Engineer: The target is a bacterial Xre family antitoxin.

Target sequence: MIKSELLRKKIDESGYKQSFIAKSIELTPCGLRLKISNKNEFKASEIMKLSELLSISKEERDLIFFD

Starting nanobody, numbered sequentially: QVQLQESGGGLVQAGGSLRLSCAASGTIYNINFMGWYRQAPGKERELVAGILSGGGTGYADSVKGRFTISRDNAKNTVYLQMNSLKPEDTAVYYCAVVERDRGNPRGFDLYWGQGTQVTVSS

A model of the two together, with the target as the first chain:
Amino acid sequence: MIKSELLRKKIDESGYKQSFIAKSIELTPCGLRLKISNKNEFKASEIMKLSELLSISKEERDLIFFD
Amino acid sequence: QVQLQESGGGLVQAGGSLRLSCAASGTIYNINFMGWYRQAPGKERELVAGILSGGGTGYADSVKGRFTISRDNAKNTVYLQMNSLKPEDTAVYYCAVVERDRGNPRGFDLYWGQGTQVTVSS
């Protein structure tokens, strides 16, 4: 389970549209939305690509994605 | 370089409260994350609570509802209010601060405090 509200806040702060984020990490917009809502799990590669795109540090990543 | 000074630890009975403080000093550029980790004897250091660069707060499931993290930006100080303490909370608590690297916007620098002991007796 990821902390969806923290991830949504990071996405909002970035100014990127979810469609752009989805494309950047090789997901469909629907696929991304399901993962953000905890309906599907993120793969490790997707978490790392998100972190690079959104400038998420390891410590922030630990809080958002790993608990 | 950033220096971190923790305070507020100690010995407390189960059900009690403690408030930890961590003051950041030195050359501070762009804080990405401020938070608390803990390490019990024989265990790995684990994340307890954090404040992200956007101001959002998060907690380990084991402390959610009992611990509250807050920040005083004017003092570059982060606090951990620990209520309803349990013997399982006994650990050395470490303040952590992550800064964005000044020369590389994709880079981050992690700083640790020296640790403060929290002991919860039953």

Analyst: All structures and binding effects here come from computation rather than measurement.

Engineer: What do the binder's CDR2 swaps Ser53Leu and Gly54Gln do?

Analyst: They are predicted to impair binding. Ser53 hydrogen-bonds to target Lys10 and Glu60, whereas leucine has no hydroxyl and finds no stable contact. Gln54 rests against target Glu13, apparently too little compensation.

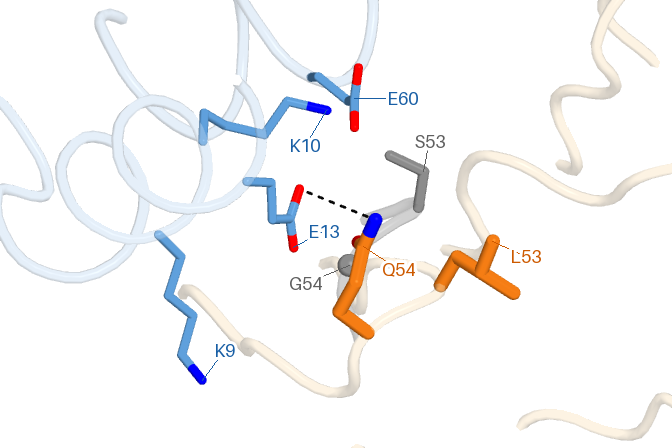
Ser53Leu and Gly54Gln (old side chains gray, new orange) with target Lys9, Lys10, Glu13 and Glu60 (blue). In every panel, a dashed line is a polar contact in that particular model; the text follows the consensus of the predictions, so the two can differ.

Engineer: And Asn32Arg in CDR1 with Phe108Tyr in CDR3?

Analyst: Predicted binding is reduced. Asn32 hydrogen-bonds to target Ser57 and Glu60; arginine forms a salt bridge with Glu60 but brings positive charge near target Lys10. Tyr108 loses packing against target Ser55, and binder Arg106 loses its salt bridge to target Glu52.

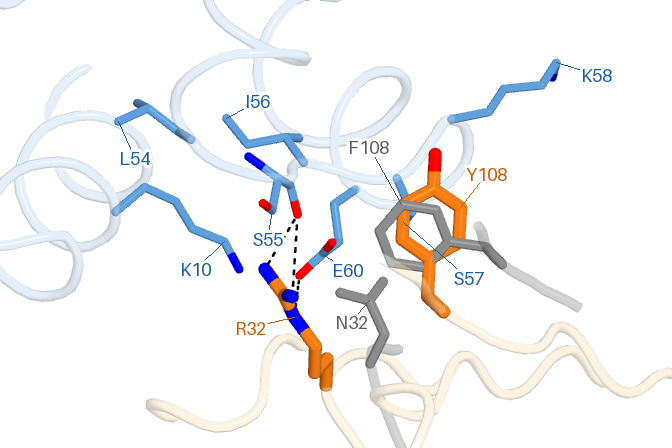
Asn32Arg and Phe108Tyr with target Lys10, Ser55, Ser57 and Glu60.

Engineer: What about Phe33His in CDR1 and Leu52His in CDR2?

Analyst: They are predicted to be strongly deleterious. Phe33 lies against target Glu59 and Glu60, and Leu52 against Lys10, Glu60, Leu63 and Ile64. Histidines may be too polar for this packing, though the variant cannot be placed reliably.

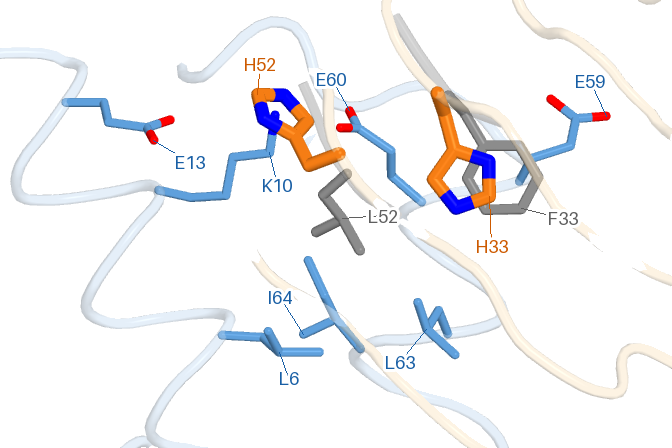
Phe33His and Leu52His, overlaid on the earlier pose, with target Glu59, Glu60 and Leu63.

Engineer: How do Phe33Arg and Gly54Leu fare?

Analyst: They are expected to reduce affinity greatly, and the binding geometry is uncertain. Arginine might seem suited to the target glutamates beside Phe33, but ring packing may matter more than charge. Leu54 also adds bulk where glycine only grazes target Lys9 and Glu13.

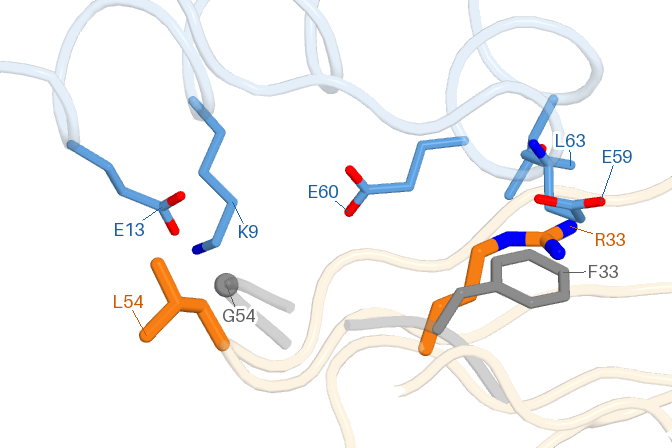
Phe33Arg and Gly54Leu, overlaid on the earlier pose, with target Lys9, Glu13, Glu59 and Glu60.

Engineer: And Asn32Gln with Thr57Ala in CDR2?

Analyst: Predicted binding is sharply reduced, with no dependable structure. The longer glutamine may misplace the amide that bonds to target Ser57 and Glu60. Thr57 only brushes target Leu6, but its loss could contribute.

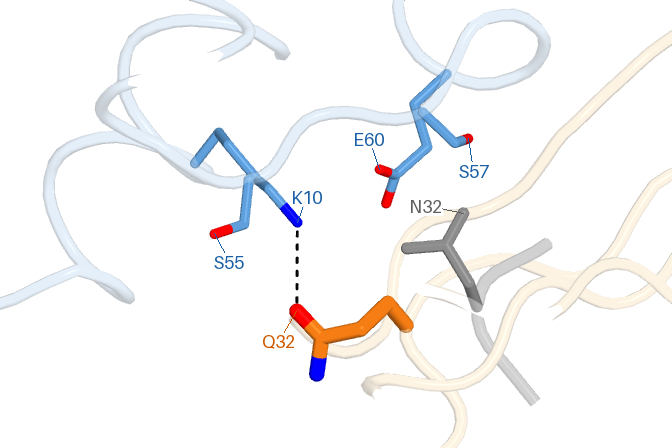
Asn32Gln with target Ser57 and Glu60.

Engineer: What happens with Leu52Asn and Phe108Gln?

Analyst: This round is predicted to impair binding severely. Polar amides replace hydrophobic groups at two patches, around target Leu63 and Ile56. Lost packing is plausible, although the new contacts are uncertain.

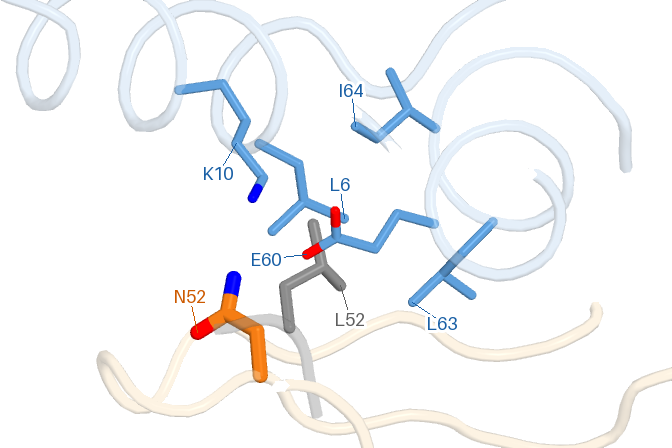
Leu52Asn, overlaid on the earlier pose, with target Leu63 and Ile64.

Engineer: What about Leu52Ile and Gly54Asp?

Analyst: They are predicted to boost binding, and this variant replaces the start as the current lead. Ile52 keeps target Lys10 and Glu60 while trading Leu63 and Ile64 for Leu6. Asp54 presses against target Lys9 and Glu13, which glycine hardly reaches. Either swap could account for the gain.

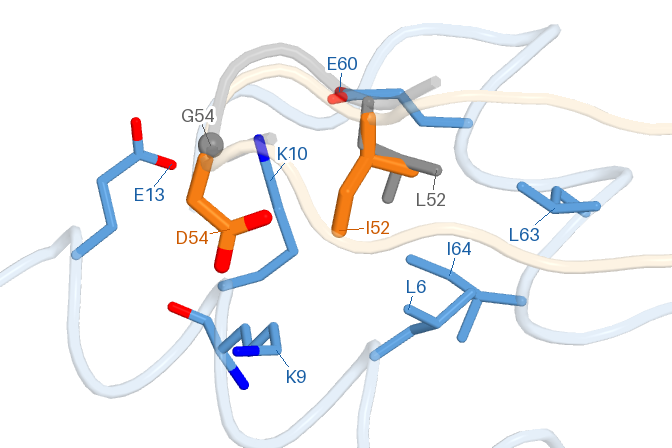
Leu52Ile and Gly54Asp with target Leu6, Lys9, Lys10 and Glu13.

Engineer: And Gly50Ala with Ile52Asn, both in CDR2?

Analyst: They are predicted to diminish binding greatly, leaving no trustworthy placement. Asparagine probably cannot replace isoleucine's packing against target Leu6, Lys10 and Glu60, and alanine may crowd target Leu63, which Gly50 skims.

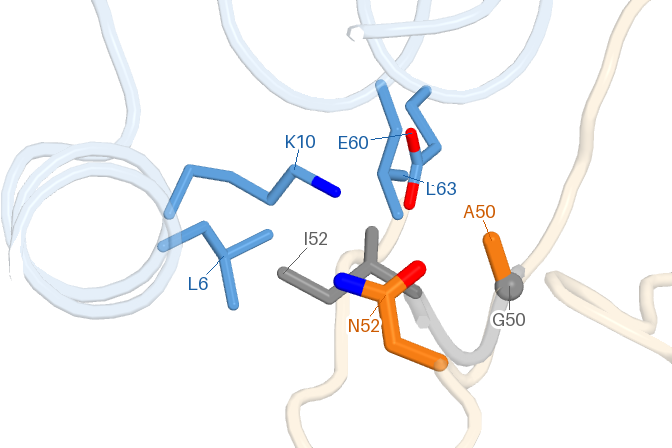
Gly50Ala and Ile52Asn, overlaid on the earlier pose, with target Leu6 and Leu63.

Engineer: How about Ser53Gly and Gly56Asp in that loop?

Analyst: Predicted binding is greatly reduced. Asp56 gains a salt bridge with target Lys9, but Gly53 loses serine's hydrogen bonds to target Lys10, Glu13 and Glu60, and binder Arg106 loses its bridge. The new charge pair apparently cannot offset these losses.

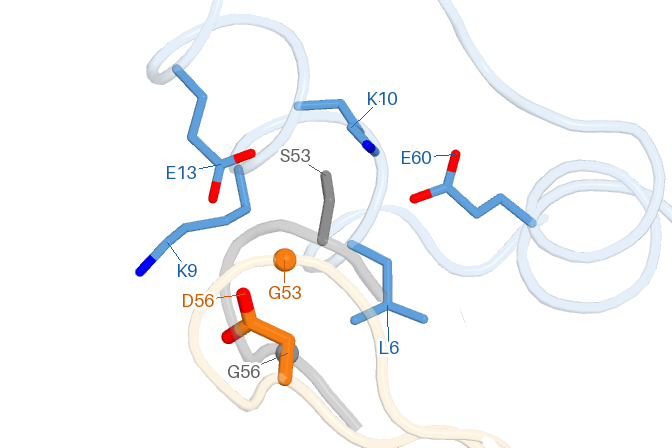
Ser53Gly and Gly56Asp with target Lys9, Lys10, Glu13 and Glu60.

Engineer: What does Asp54Glu do alongside Asp109Glu in CDR3?

Analyst: The pair is expected to enhance affinity, and both join the current lead. One carbon longer, Glu54 keeps target Lys9 and Glu13 and forms a salt bridge with Lys10, despite approaching the like-charged Glu60. That is the likelier cause, since binder position 109 has no lasting contact either way, but neither swap is isolated.

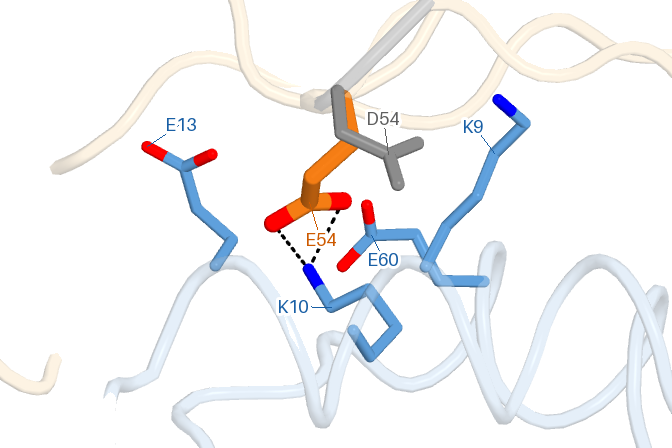
Asp54Glu with target Lys9, Lys10, Glu13 and Glu60.

Engineer: And Ile52Phe with Gly56Met?

Analyst: They are predicted to be highly deleterious. Phe52 adds target Leu63, and Met56 lies against target Glu5, Leu6 and Lys9. However, binder Asn32 and Ser53 lose hydrogen bonds to target Ser57 and Lys10, respectively. The added bulk may displace these polar contacts.

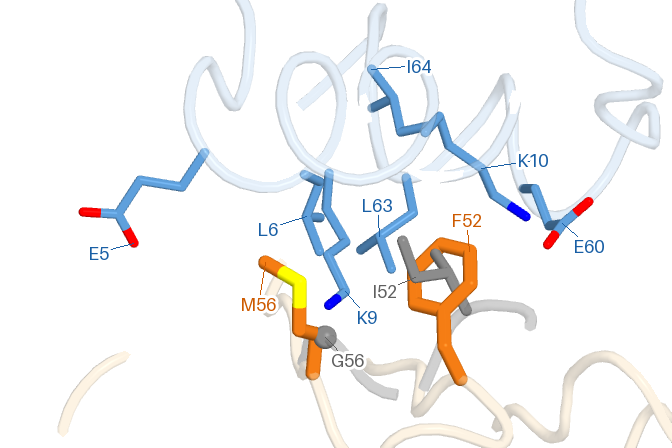
Ile52Phe and Gly56Met with target Glu5, Leu6, Lys9 and Leu63.

Engineer: What about Ile52Val and Ser53His?

Analyst: They are expected to reduce affinity sharply. The smaller valine only grazes the target, and histidine loses serine's bonds to target Lys10 and Glu60. Binder Phe33 and Glu54 also shed contacts, suggesting wider loosening.

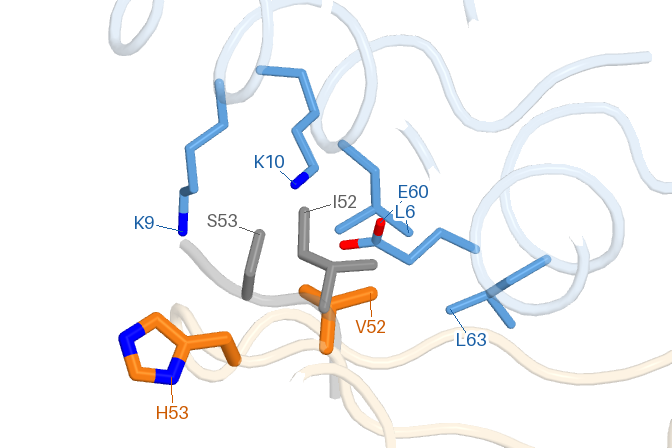
Ile52Val and Ser53His with target Leu6, Lys10 and Glu60.

Engineer: How do Arg100Tyr and Asp101Ser in CDR3 fare?

Analyst: This round is predicted to be beneficial, and both swaps enter the current lead. Arg100 brushes target Ser55, Tyr100 brushes Ser55 and Lys10, and binder position 101 has no stable contact before or after. Binder Phe108 picks up packing against target Ser55, so the loop may settle differently, but the contacts explain little.

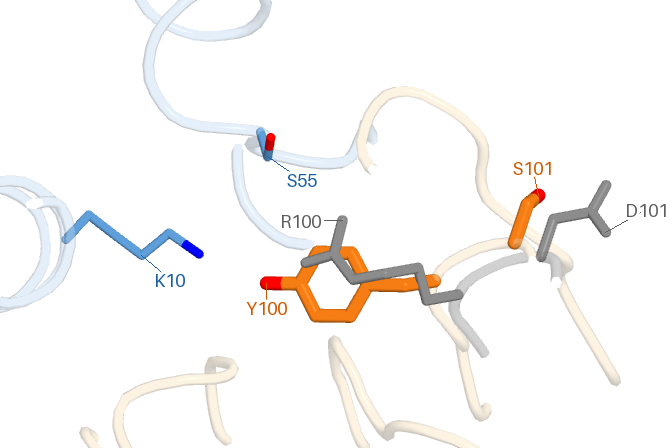
Arg100Tyr and Asp101Ser with target Lys10 and Ser55.

Engineer: And Phe33His with Gly58Glu in CDR2?

Analyst: Predicted binding is severely reduced, and the new arrangement is unclear. Histidine may weaken packing against target Glu59 and Glu60, while glutamate adds bulk and charge where Gly58 skims target Lys3, Leu6 and Leu63.

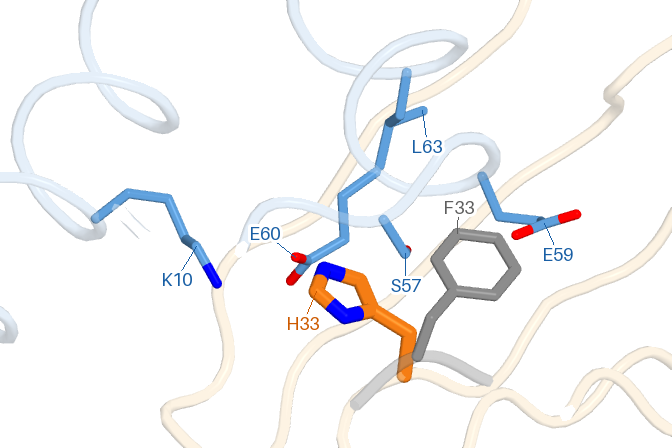
Phe33His, overlaid on the earlier pose, with target Glu59 and Glu60.

Engineer: What happens with Phe33Tyr and Glu54Gly?

Analyst: They are predicted to impair binding greatly. Glycine removes the side chain bridging to target Lys10, and tyrosine adds a hydroxyl to the ring beside target Glu59 and Glu60. Either could matter, and no reliable structure emerges.

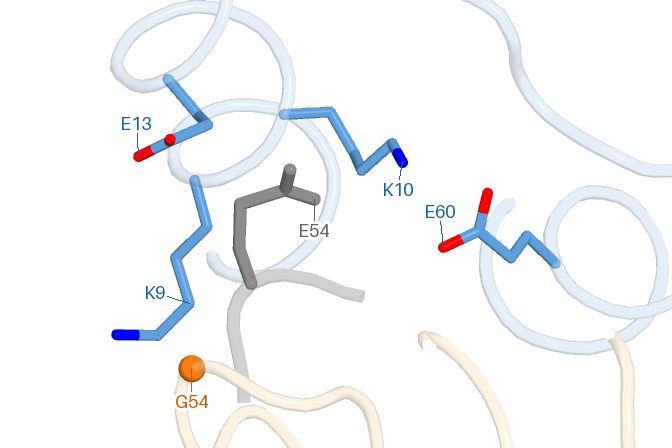
Glu54Gly, overlaid on the earlier pose, with target Lys9, Lys10 and Glu13.

Engineer: And Glu54Lys with Val98Arg in CDR3?

Analyst: The pair is predicted to diminish binding sharply. Its contacts are uncertain, but target Lys9 and Lys10 may repel Lys54, and arginine may be too large where Val98 meets target Glu59.

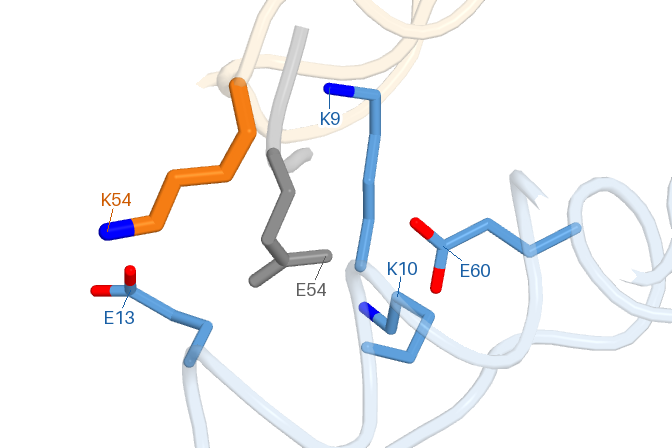
Glu54Lys, overlaid on the earlier pose, with target Lys9, Lys10 and Glu13.

Engineer: Which design is best overall?

Analyst: The current lead, carrying Leu52Ile, Gly54Glu, Arg100Tyr, Asp101Ser and Asp109Glu. Its predicted binding is greatly improved over the start, and its interface is modelled with confidence.

Final sequence: QVQLQESGGGLVQAGGSLRLSCAASGTIYNINFMGWYRQAPGKERELVAGIISEGGTGYADSVKGRFTISRDNAKNTVYLQMNSLKPEDTAVYYCAVVEYSRGNPRGFELYWGQGTQVTVSS

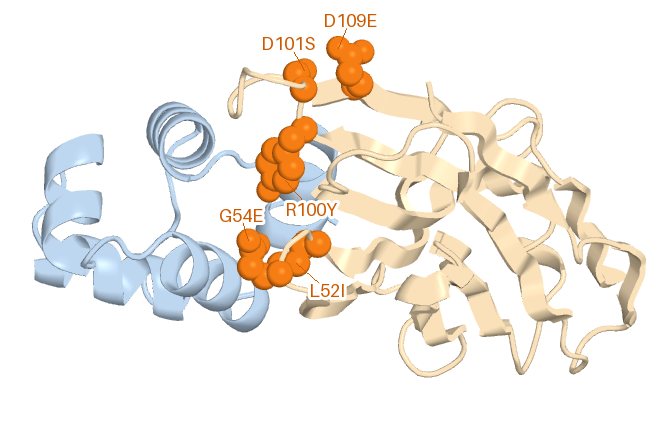
The final complex, target pale blue and binder pale orange, with side chains changed from the start as orange spheres.

Engineer: What does this target want from a binder?

Analyst: The predictions favor compact hydrogen-bonding residues, Asn32 and Ser53, around target Glu60, flanked by hydrophobic packing from binder Phe33 and a medium-sized aliphatic residue such as Ile52. They also favor an acid at binder position 54, preferably glutamate, reaching target Lys10. Binder Leu47, Val98, Phe108 and Leu110 supply further packing, while Arg106 pairs with target Glu52.

Because the swaps come in pairs, individual preferences are inferences. Still, the predictions argue against replacing binder Asn32, Phe33 or Ser53, making position 52 polar, smaller or aromatic, or putting positive charge at 54. Extra contacts appear not to pay when they cost the existing hydrogen bonds.